# Designing a minibinder against a bacterial kinase

The surface this binder covers on its target, a bacterial kinase, consists of a long loop with exposed aromatic side chains, neighboring strands and part of a helix. The 91-residue binder meets it with helices 2 and 3. The structures are computed rather than measured, and every effect on binding is a judgment drawn from a model's assessment of the predicted interface.

Target: MLYRFAHKTGSYGVSVIEEDDNQVLVQIEQVIKHPKQGDLHHPNETKNVFFHERKALSQFEKRYTSKSKLRTFNVEELDYIQSLQIAITNLENKLKEENTEHANCSLANLAQLKKDYSIQYKQNFE

Starting design: SLFDFAGLTPEEVEAIVEAQIALMRAGGLSYQQKKRLLNALLQAFYSYRDEQLLRNQQKPGREYRRLKRQLRRIYRKMRAIGKEIAAEAEQ

Modelled complex:
């Protein structure tokens, strides 16, 4: 059974591996929303800050979280690779509509991340 | 991933971060190599910080505040080298 889990501006479908009274261990099964790019503490800035490349959580990566952060899974269940490709495309389309300096820096980061994902998952994301 | 901080103490993570920062300052890495290294450190650190804060939130307030200060110190070191790297791109 999958749940919806938000993490650092990204959103994921997760399965529960272990749980106790206050926390759960979840495993990443798909990407729903790709993380925003740049510095979380300076979300609208590109100058004089390191513009961080932010990867989606990896397939099968495990995270502890609170039980209250798990939400109803309300999207189509997809294979992780398919879901990542779709999440990247959706973020790219949104950024192209924004046409700000921040959006353009974010698109450059995503171009590099697609090369990194291609290596990591041995499939073409470009 | 270049870095995985799971299971390490904050002191061990700080030592790794300091060693990588020293490498970035030593002058043997290209701008792109420094960016890749710092991106990897930040990604691993965000995951580590979230886990540490969640797993230790029930500790006495003094201990929890000490952990938060240590995690903030580590993060500030990475932000400092980030500013140096960003300045390289600006001329």
């Amino acid at each position: 059974m999958l749940y919806r889990f938000a993490h650092k501006t990204g959103s994921y479908g997760v399965s529960v591996i272990e749980e106790d009274d206050n926390q759960v261990l979840v495993q990443i099964e798909q990407v729903i929303k790709h993380p925003k790019q740049g510095d979380l503490h300076h979300p609208n800035e590109t100058k004089n800050v390191f513009f961080h490349e932010r990867k989606a959580l990896s397939q099968f990566e495990k995270r502890y979280t609170s039980k209250s952060k798990l939400r109803t899974f309300n999207v189509e269940e997809l294979d992780y690779i398919q879901s990542l490709q779709i999440a990247i495309t959706n973020l790219e389309n949104k950024l192209k509509e924004e046409n700000t300096e921040h959006a353009n820096c974010s698109l450059a980061n995503l171009a590099q991340l697609k090369k990194d994902y291609s290596i990591q998952y041995k499939q073409n994301f470009e | 991933s270049l870095f995985d901080f799971a299971g390490l103490t904050p002191e061990e993570v700080e030592a790794i971060v300091e060693a990588q920062i020293a490498l970035m300052r030593a002058g043997g890495l290209s701008y792109q190599q420094k960016k890749r290294l710092l991106n990897a450190l930040l990604q691993a650190f965000y995951s580590y910080r979230d886990e540490q804060l969640l797993r230790n939130q029930q500790k006495p307030g003094r201990e929890y505040r000490r952990l938060k200060r240590q995690l903030r110190r580590i993060y500030r070191k990475m932000r400092a080298i980030g500013k140096e790297i960003a300045a390289e791109a600006e001329q």

Edits are always to the binder, and each variant is compared with the working design, initially the sequence above.

## Helix 2 near target Lys8 and Glu53

Arg49 to His raises predicted affinity. The arginine sits close to target Lys8, positive beside positive, whereas the mostly neutral histidine only grazes it. Relief of that repulsion is the likely benefit, and His49 enters the working design.

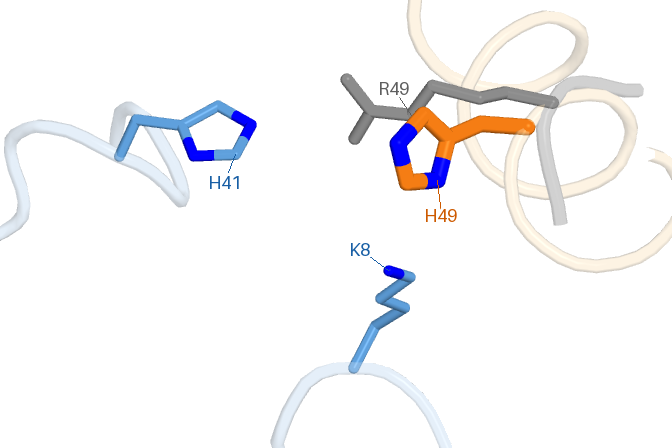
Arg49 to His near target Lys8 and His41, with the old side chain gray, the new one orange and target residues blue. Each close-up shows one of several predicted models, with close polar atoms joined by dashes; the description keeps to bonds found in a majority of the models.

Asn39 to Ser with Asp50 to Glu outperforms in silico, and both carry forward. Ser39 gives up contact with target Phe50 but keeps the hydrogen bond to the backbone of target Glu53. Glu50 retains the hydrogen bond to target His7 and the salt bridge to Lys8. Nearby, binder Arg36 gains a salt bridge to target Glu53. The pair may seat the helix better, though neither edit can be credited alone.

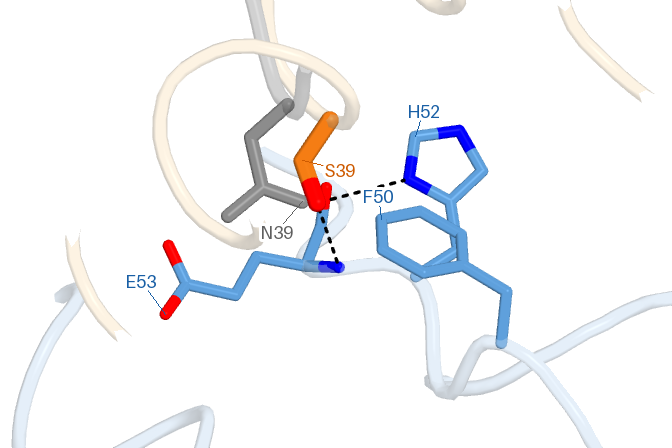
Asn39 to Ser beside target Phe50, His52 and Glu53.

## Around target Phe50

Lys35 to His with Ile85 to Leu ranks worse. His35, on helix 2, trades a hydrogen bond to target Asn109 for one to the backbone of Phe51. Leu85, on helix 3, still touches target Phe50. Farther off, binder Glu50 loses its salt bridge to target Lys8, but the cause of the decline is unclear.

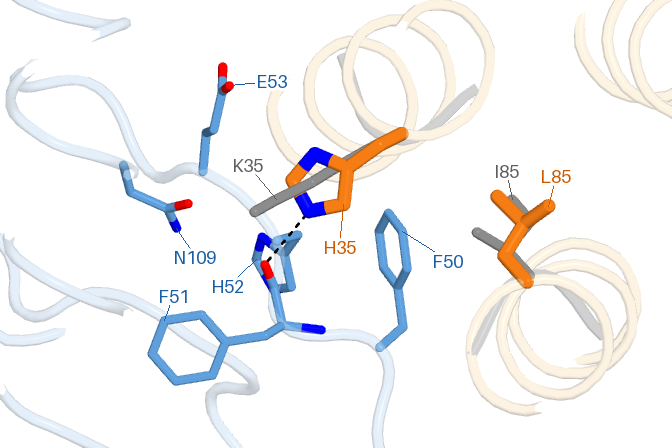
Lys35 to His and Ile85 to Leu, with target Phe50, Phe51 and Asn109.

Ile85 to Met, Ala86 to His and Glu90 to Leu, all on helix 3, lower predicted affinity. Met85 stays against target Phe50. His86 exchanges alanine's contact with target Val49 for a backbone bond to Lys47, while Leu90 cannot make glutamate's hydrogen bond to the backbone of target Asn48. Either loss could contribute.

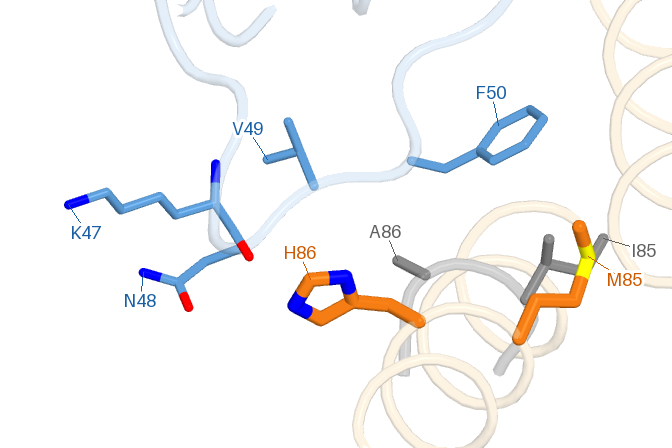
Ala86 to His and Ile85 to Met along target Lys47, Asn48, Val49 and Phe50.

## Along the face of helix 2

Arg36 to Ala, Leu38 to Val and Gln58 to Met are computed to be strongly unfavorable together. Ala36 loses the salt bridges to target Glu53 and Asp116 and the contact with Gln112. Val38 still reaches target Phe50, and Met58, in a loop, gives up a faint touch on target Asn22. Binder Ile85 and Ala86 also leave the target loop, suggesting a wider loosening.

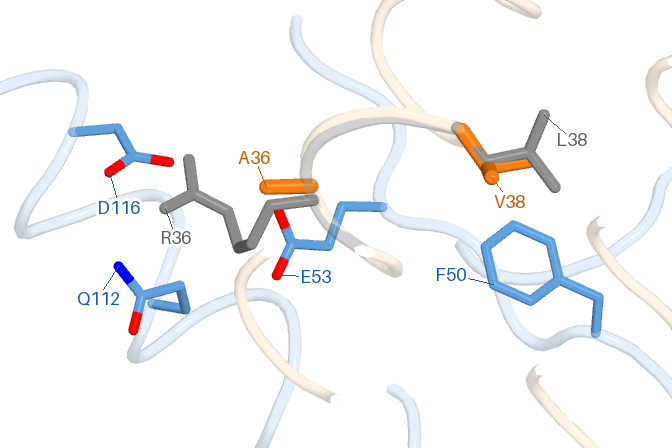
Arg36 to Ala and Leu38 to Val, with target Phe50, Glu53, Gln112 and Asp116.

With Ser39 to Arg, Arg55 to Tyr and Glu90 to Tyr, the modelled interface deteriorates sharply. The old residues touch target Glu53, Tyr64 and Asn48 respectively, but the variant cannot be placed reliably. Crowding by arginine at serine's site is one possible reason.

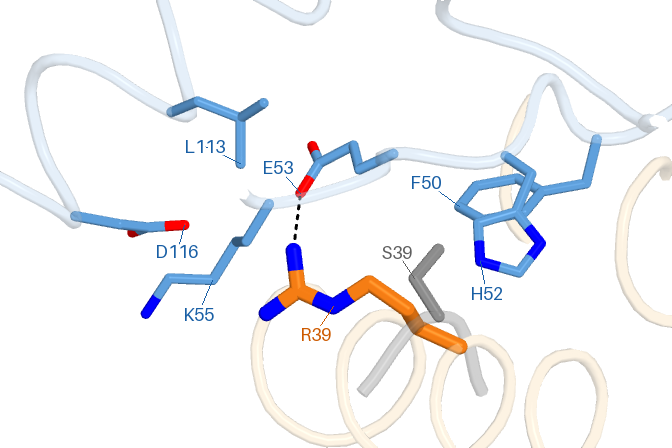
Ser39 to Arg among target Phe50, His52, Glu53, Lys55 and Asp116.

Arg36 to Gln leaves predicted affinity about the same, and the working design keeps arginine. Glutamine loses the salt bridges to target Glu53 and Asp116 but still lies against Gln112. Those charge pairs appear dispensable here, perhaps because solvent exposure weakens them.

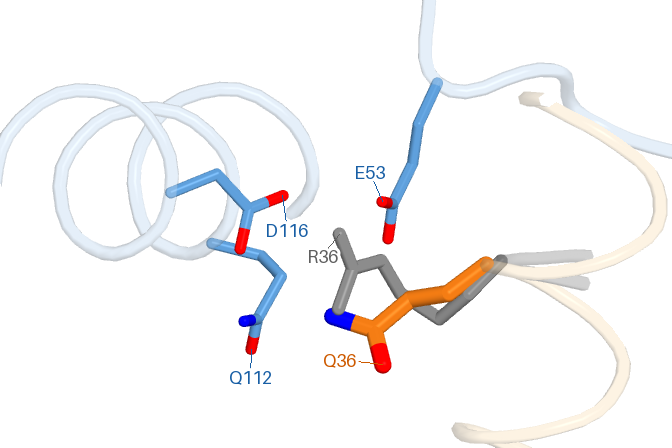
Arg36 to Gln facing target Glu53, Gln112 and Asp116.

Lys35 to Asp with Glu50 to Leu underperforms badly in silico, leaving no dependable binding position. Aspartate is short and oppositely charged compared with the lysine that reaches target Phe50 and Asn109. Leucine cannot reproduce glutamate's polar bonds to target His7 and Lys8. Either could be responsible.

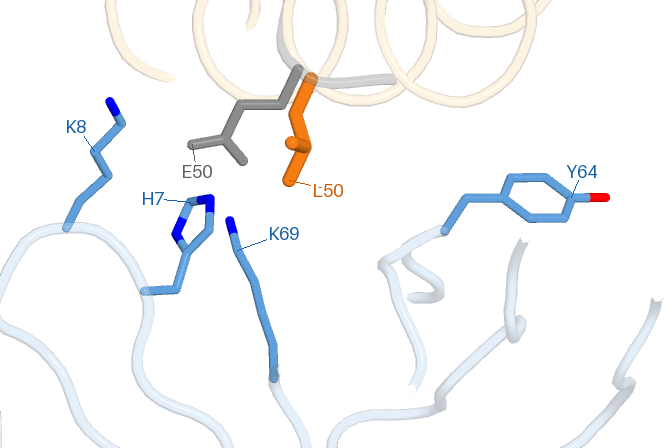
Glu50 to Leu, laid onto the earlier design's pose, near target His7, Lys8, Tyr64 and Lys69.

Ser39 to Ala makes predicted affinity much lower. Removing just the hydroxyl eliminates the hydrogen bond to the backbone of target Glu53, and alanine merely brushes that residue and Phe50. This isolated edit suggests that smallness is not enough: position 39 also needs a polar group.

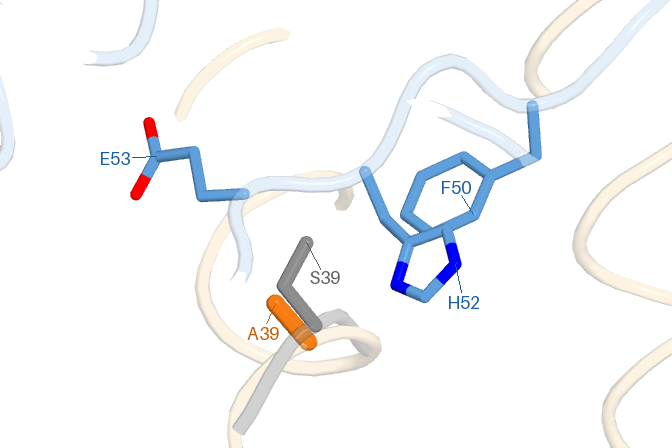
Ser39 to Ala beside target Phe50, His52 and Glu53.

Arg36 to Tyr, Leu42 to Ile and Glu90 to Lys rank far worse. Tyr36 rests on target Asp116, without the salt bridges or the Gln112 contact. Ile42 still meets target Phe50 and His52, and Lys90 hydrogen bonds to Asn48. Since glutamine at 36 tolerates losing the charge, altered shape at 36 or 42 seems a likelier culprit.

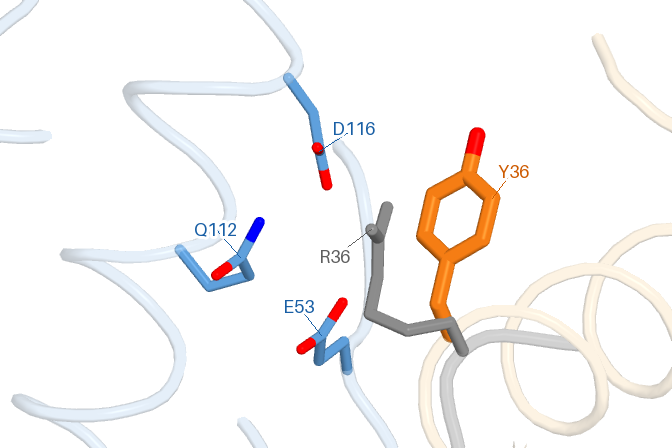
Arg36 to Tyr facing target Glu53, Gln112 and Asp116.

Leu38 to Trp is computed to be highly unfavorable. Tryptophan keeps contact with target Phe50 and adds His52, but binder Leu42 loses Phe50 and binder Ala86 loses target Asn48. The large ring probably disrupts its neighbors' fit.

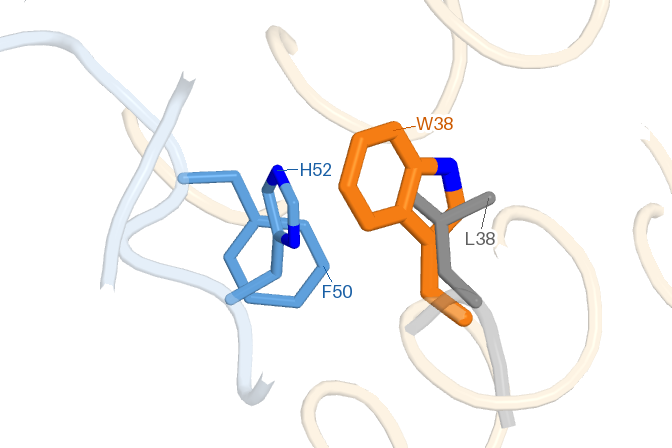
Leu38 to Trp against target Phe50 and His52.

For Ser39 to Lys with Ser47 to Thr, predicted affinity is far lower, and the binder's placement becomes uncertain. The serines hydrogen bond to target Glu53 and Arg63 respectively. As with arginine, a long positive side chain may not fit at 39, though neither is tested alone.

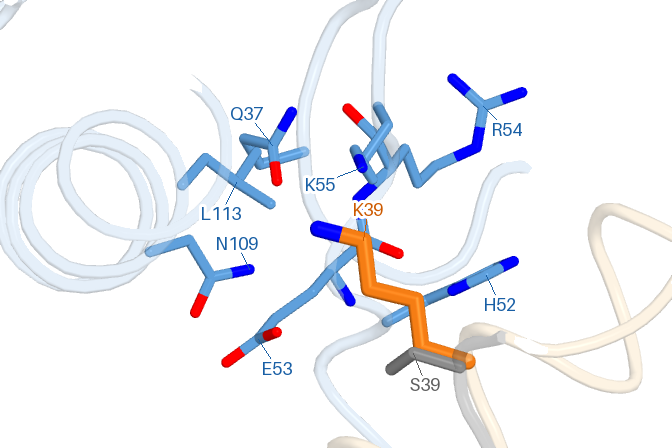
Ser39 to Lys, laid onto the earlier design's pose, near target His52, Glu53, Arg54 and Lys55.

## The target's Tyr64 strand and the binder's helix 1

With Leu38 to Gln, Glu51 to Gln and Leu54 to Ile, all on helix 2, the modelled interface improves, and all three join the working design. Gln38 preserves contact with target Phe50. Gln51 keeps touching target Tyr64, adds Arg63 and hydrogen bonds to the Tyr64 backbone, plausibly because an amide can donate a bond where a carboxylate cannot. Ile54 stays against target Tyr64 and Thr65, while its backbone bonds to Gln23. The credit belongs to the set.

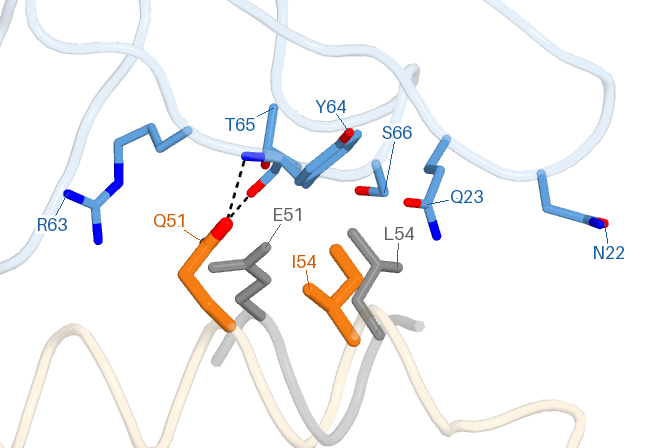
Leu54 to Ile and Glu51 to Gln, with target Gln23, Arg63, Tyr64 and Thr65.

Ala15 to Gly ranks about level and is not retained. Neither residue makes lasting contact with the target from this helix 1 position, which fits the neutral result.

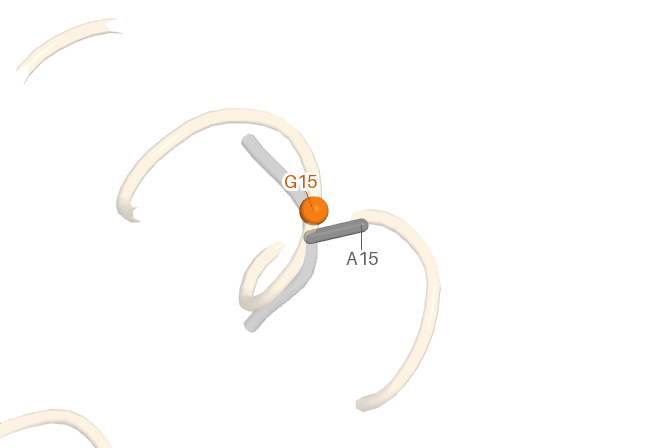
Ala15 to Gly, with no target residue close enough to draw.

Ile54 to Tyr, Arg55 to Tyr and Arg79 to Glu underperform by a wide margin in silico. Tyr54 loses target Thr65 and the backbone bond to Gln23, while Tyr55 moves its hydrogen bond from target Gln23 to Tyr64. On helix 3, Glu79 forfeits the salt bridge to target Asp39. Both added bulk and reversed charge could hurt.

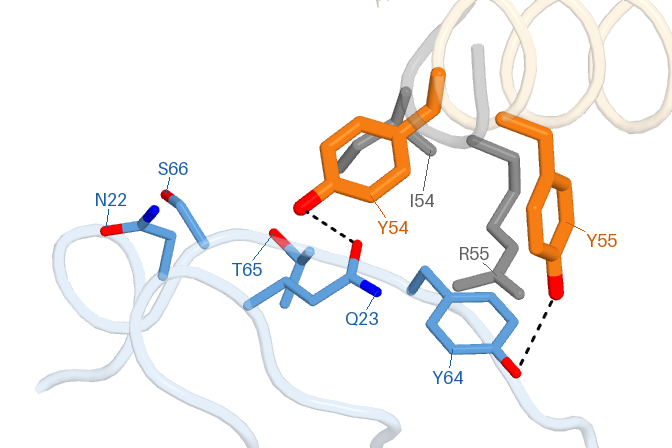
Ile54 to Tyr and Arg55 to Tyr beside target Gln23, Tyr64 and Thr65.

## The target loop from Val49 to Glu53

Leu42 to Tyr with Ala86 to Ile gives much lower predicted affinity. Tyr42 keeps target His52 but loses Phe50, which Ile86 now touches along with Val49. Larger side chains may spoil the fit around this ring, despite new hydrogen bonds elsewhere.

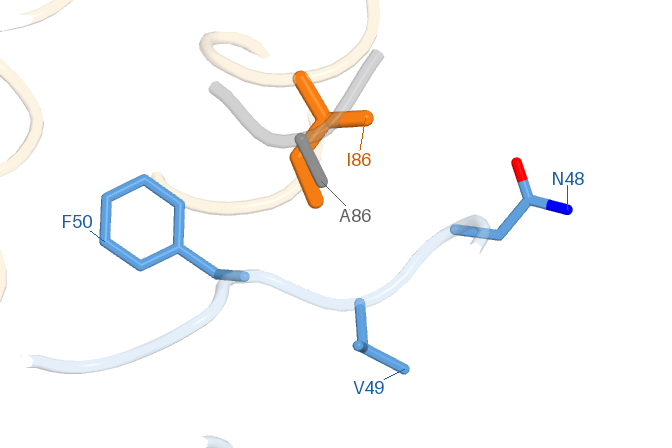
Ala86 to Ile beside target Asn48, Val49 and Phe50.

Lys35 to His with Arg72 to Ala is computed to be roughly neutral and is not adopted. His35 stays on target Phe50, adds Glu53 and again swaps the Asn109 hydrogen bond for one to the Phe51 backbone. Position 72, on helix 3, has no persistent target contact either way.

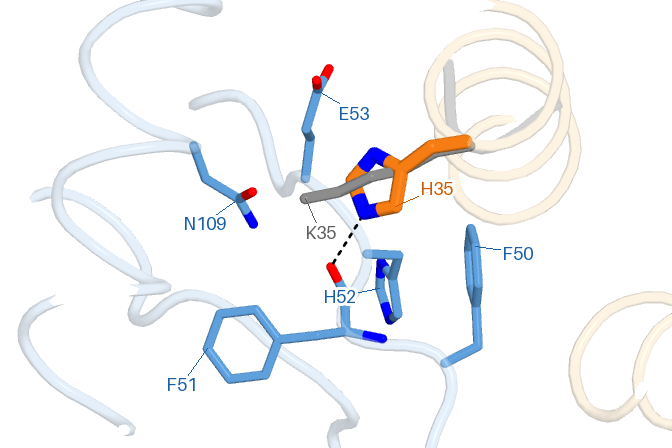
Lys35 to His among target Phe50, Phe51, Glu53 and Asn109.

Lys35 to His alone also leaves predicted affinity essentially unchanged, so lysine stays. The same exchange of hydrogen bonds appears to be an even trade. That casts suspicion on Ile85 to Leu in the earlier pairing, although the working design has changed since.

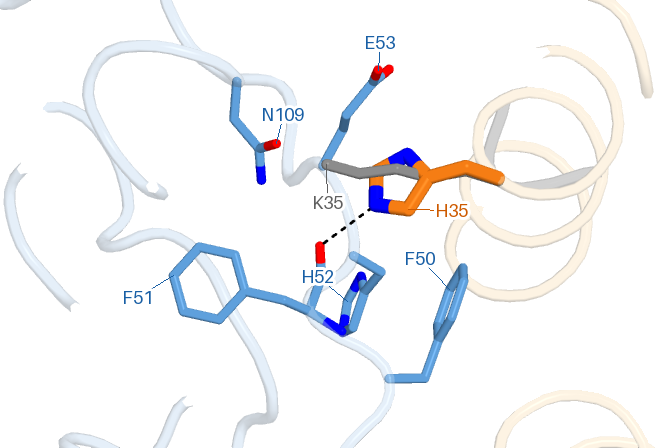
Lys35 to His near target Phe50, Phe51, His52 and Asn109.

## What the target wants from a binder

The best design carries Gln38, Ser39, His49, Glu50, Gln51 and Ile54. Its interface is confidently modelled, and its predicted affinity is far higher than the starting design's.

Final design: SLFDFAGLTPEEVEAIVEAQIALMRAGGLSYQQKKRLQSALLQAFYSYHEQQLIRNQQKPGREYRRLKRQLRRIYRKMRAIGKEIAAEAEQ

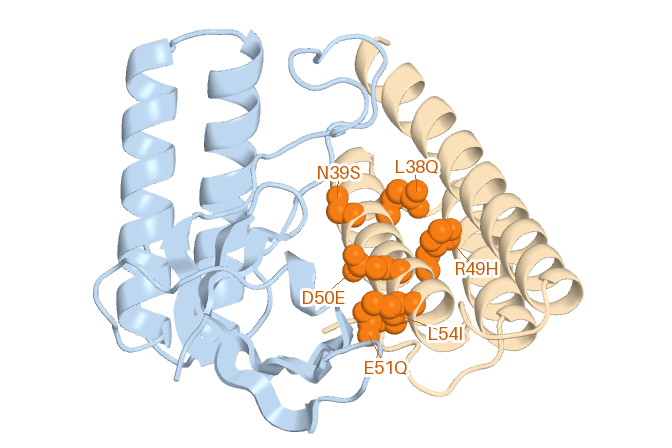
The final complex, with the target pale blue, the binder pale orange and side chains that differ from the start as orange spheres.

The predictions favor surrounding target Phe50 with moderately sized side chains: lysine or histidine at binder position 35, glutamine or leucine at 38, Leu42 and Ile85, with a small Ala86 against target Val49. Position 39 needs a compact hydrogen-bonding residue for the target's Glu53 backbone, while 36 accepts arginine or glutamine.

Farther along helix 2, the favored arrangement has Gln43 bonding to the backbone of target Lys55, an acid at 50 facing target His7 and Arg63, and Gln51, Ile54 and Arg55 around target Tyr64. On helix 3, Arg79 pairs with target Asp39.

The clearest things to avoid, according to the predictions, are tryptophan at 38, alanine at 39 and arginine at 49 beside target Lys8. Long positive residues at 39, tyrosine at 36, 42, 54 or 55, and loss of the charge at 50 or 79 also look risky, though that evidence comes only from combined edits.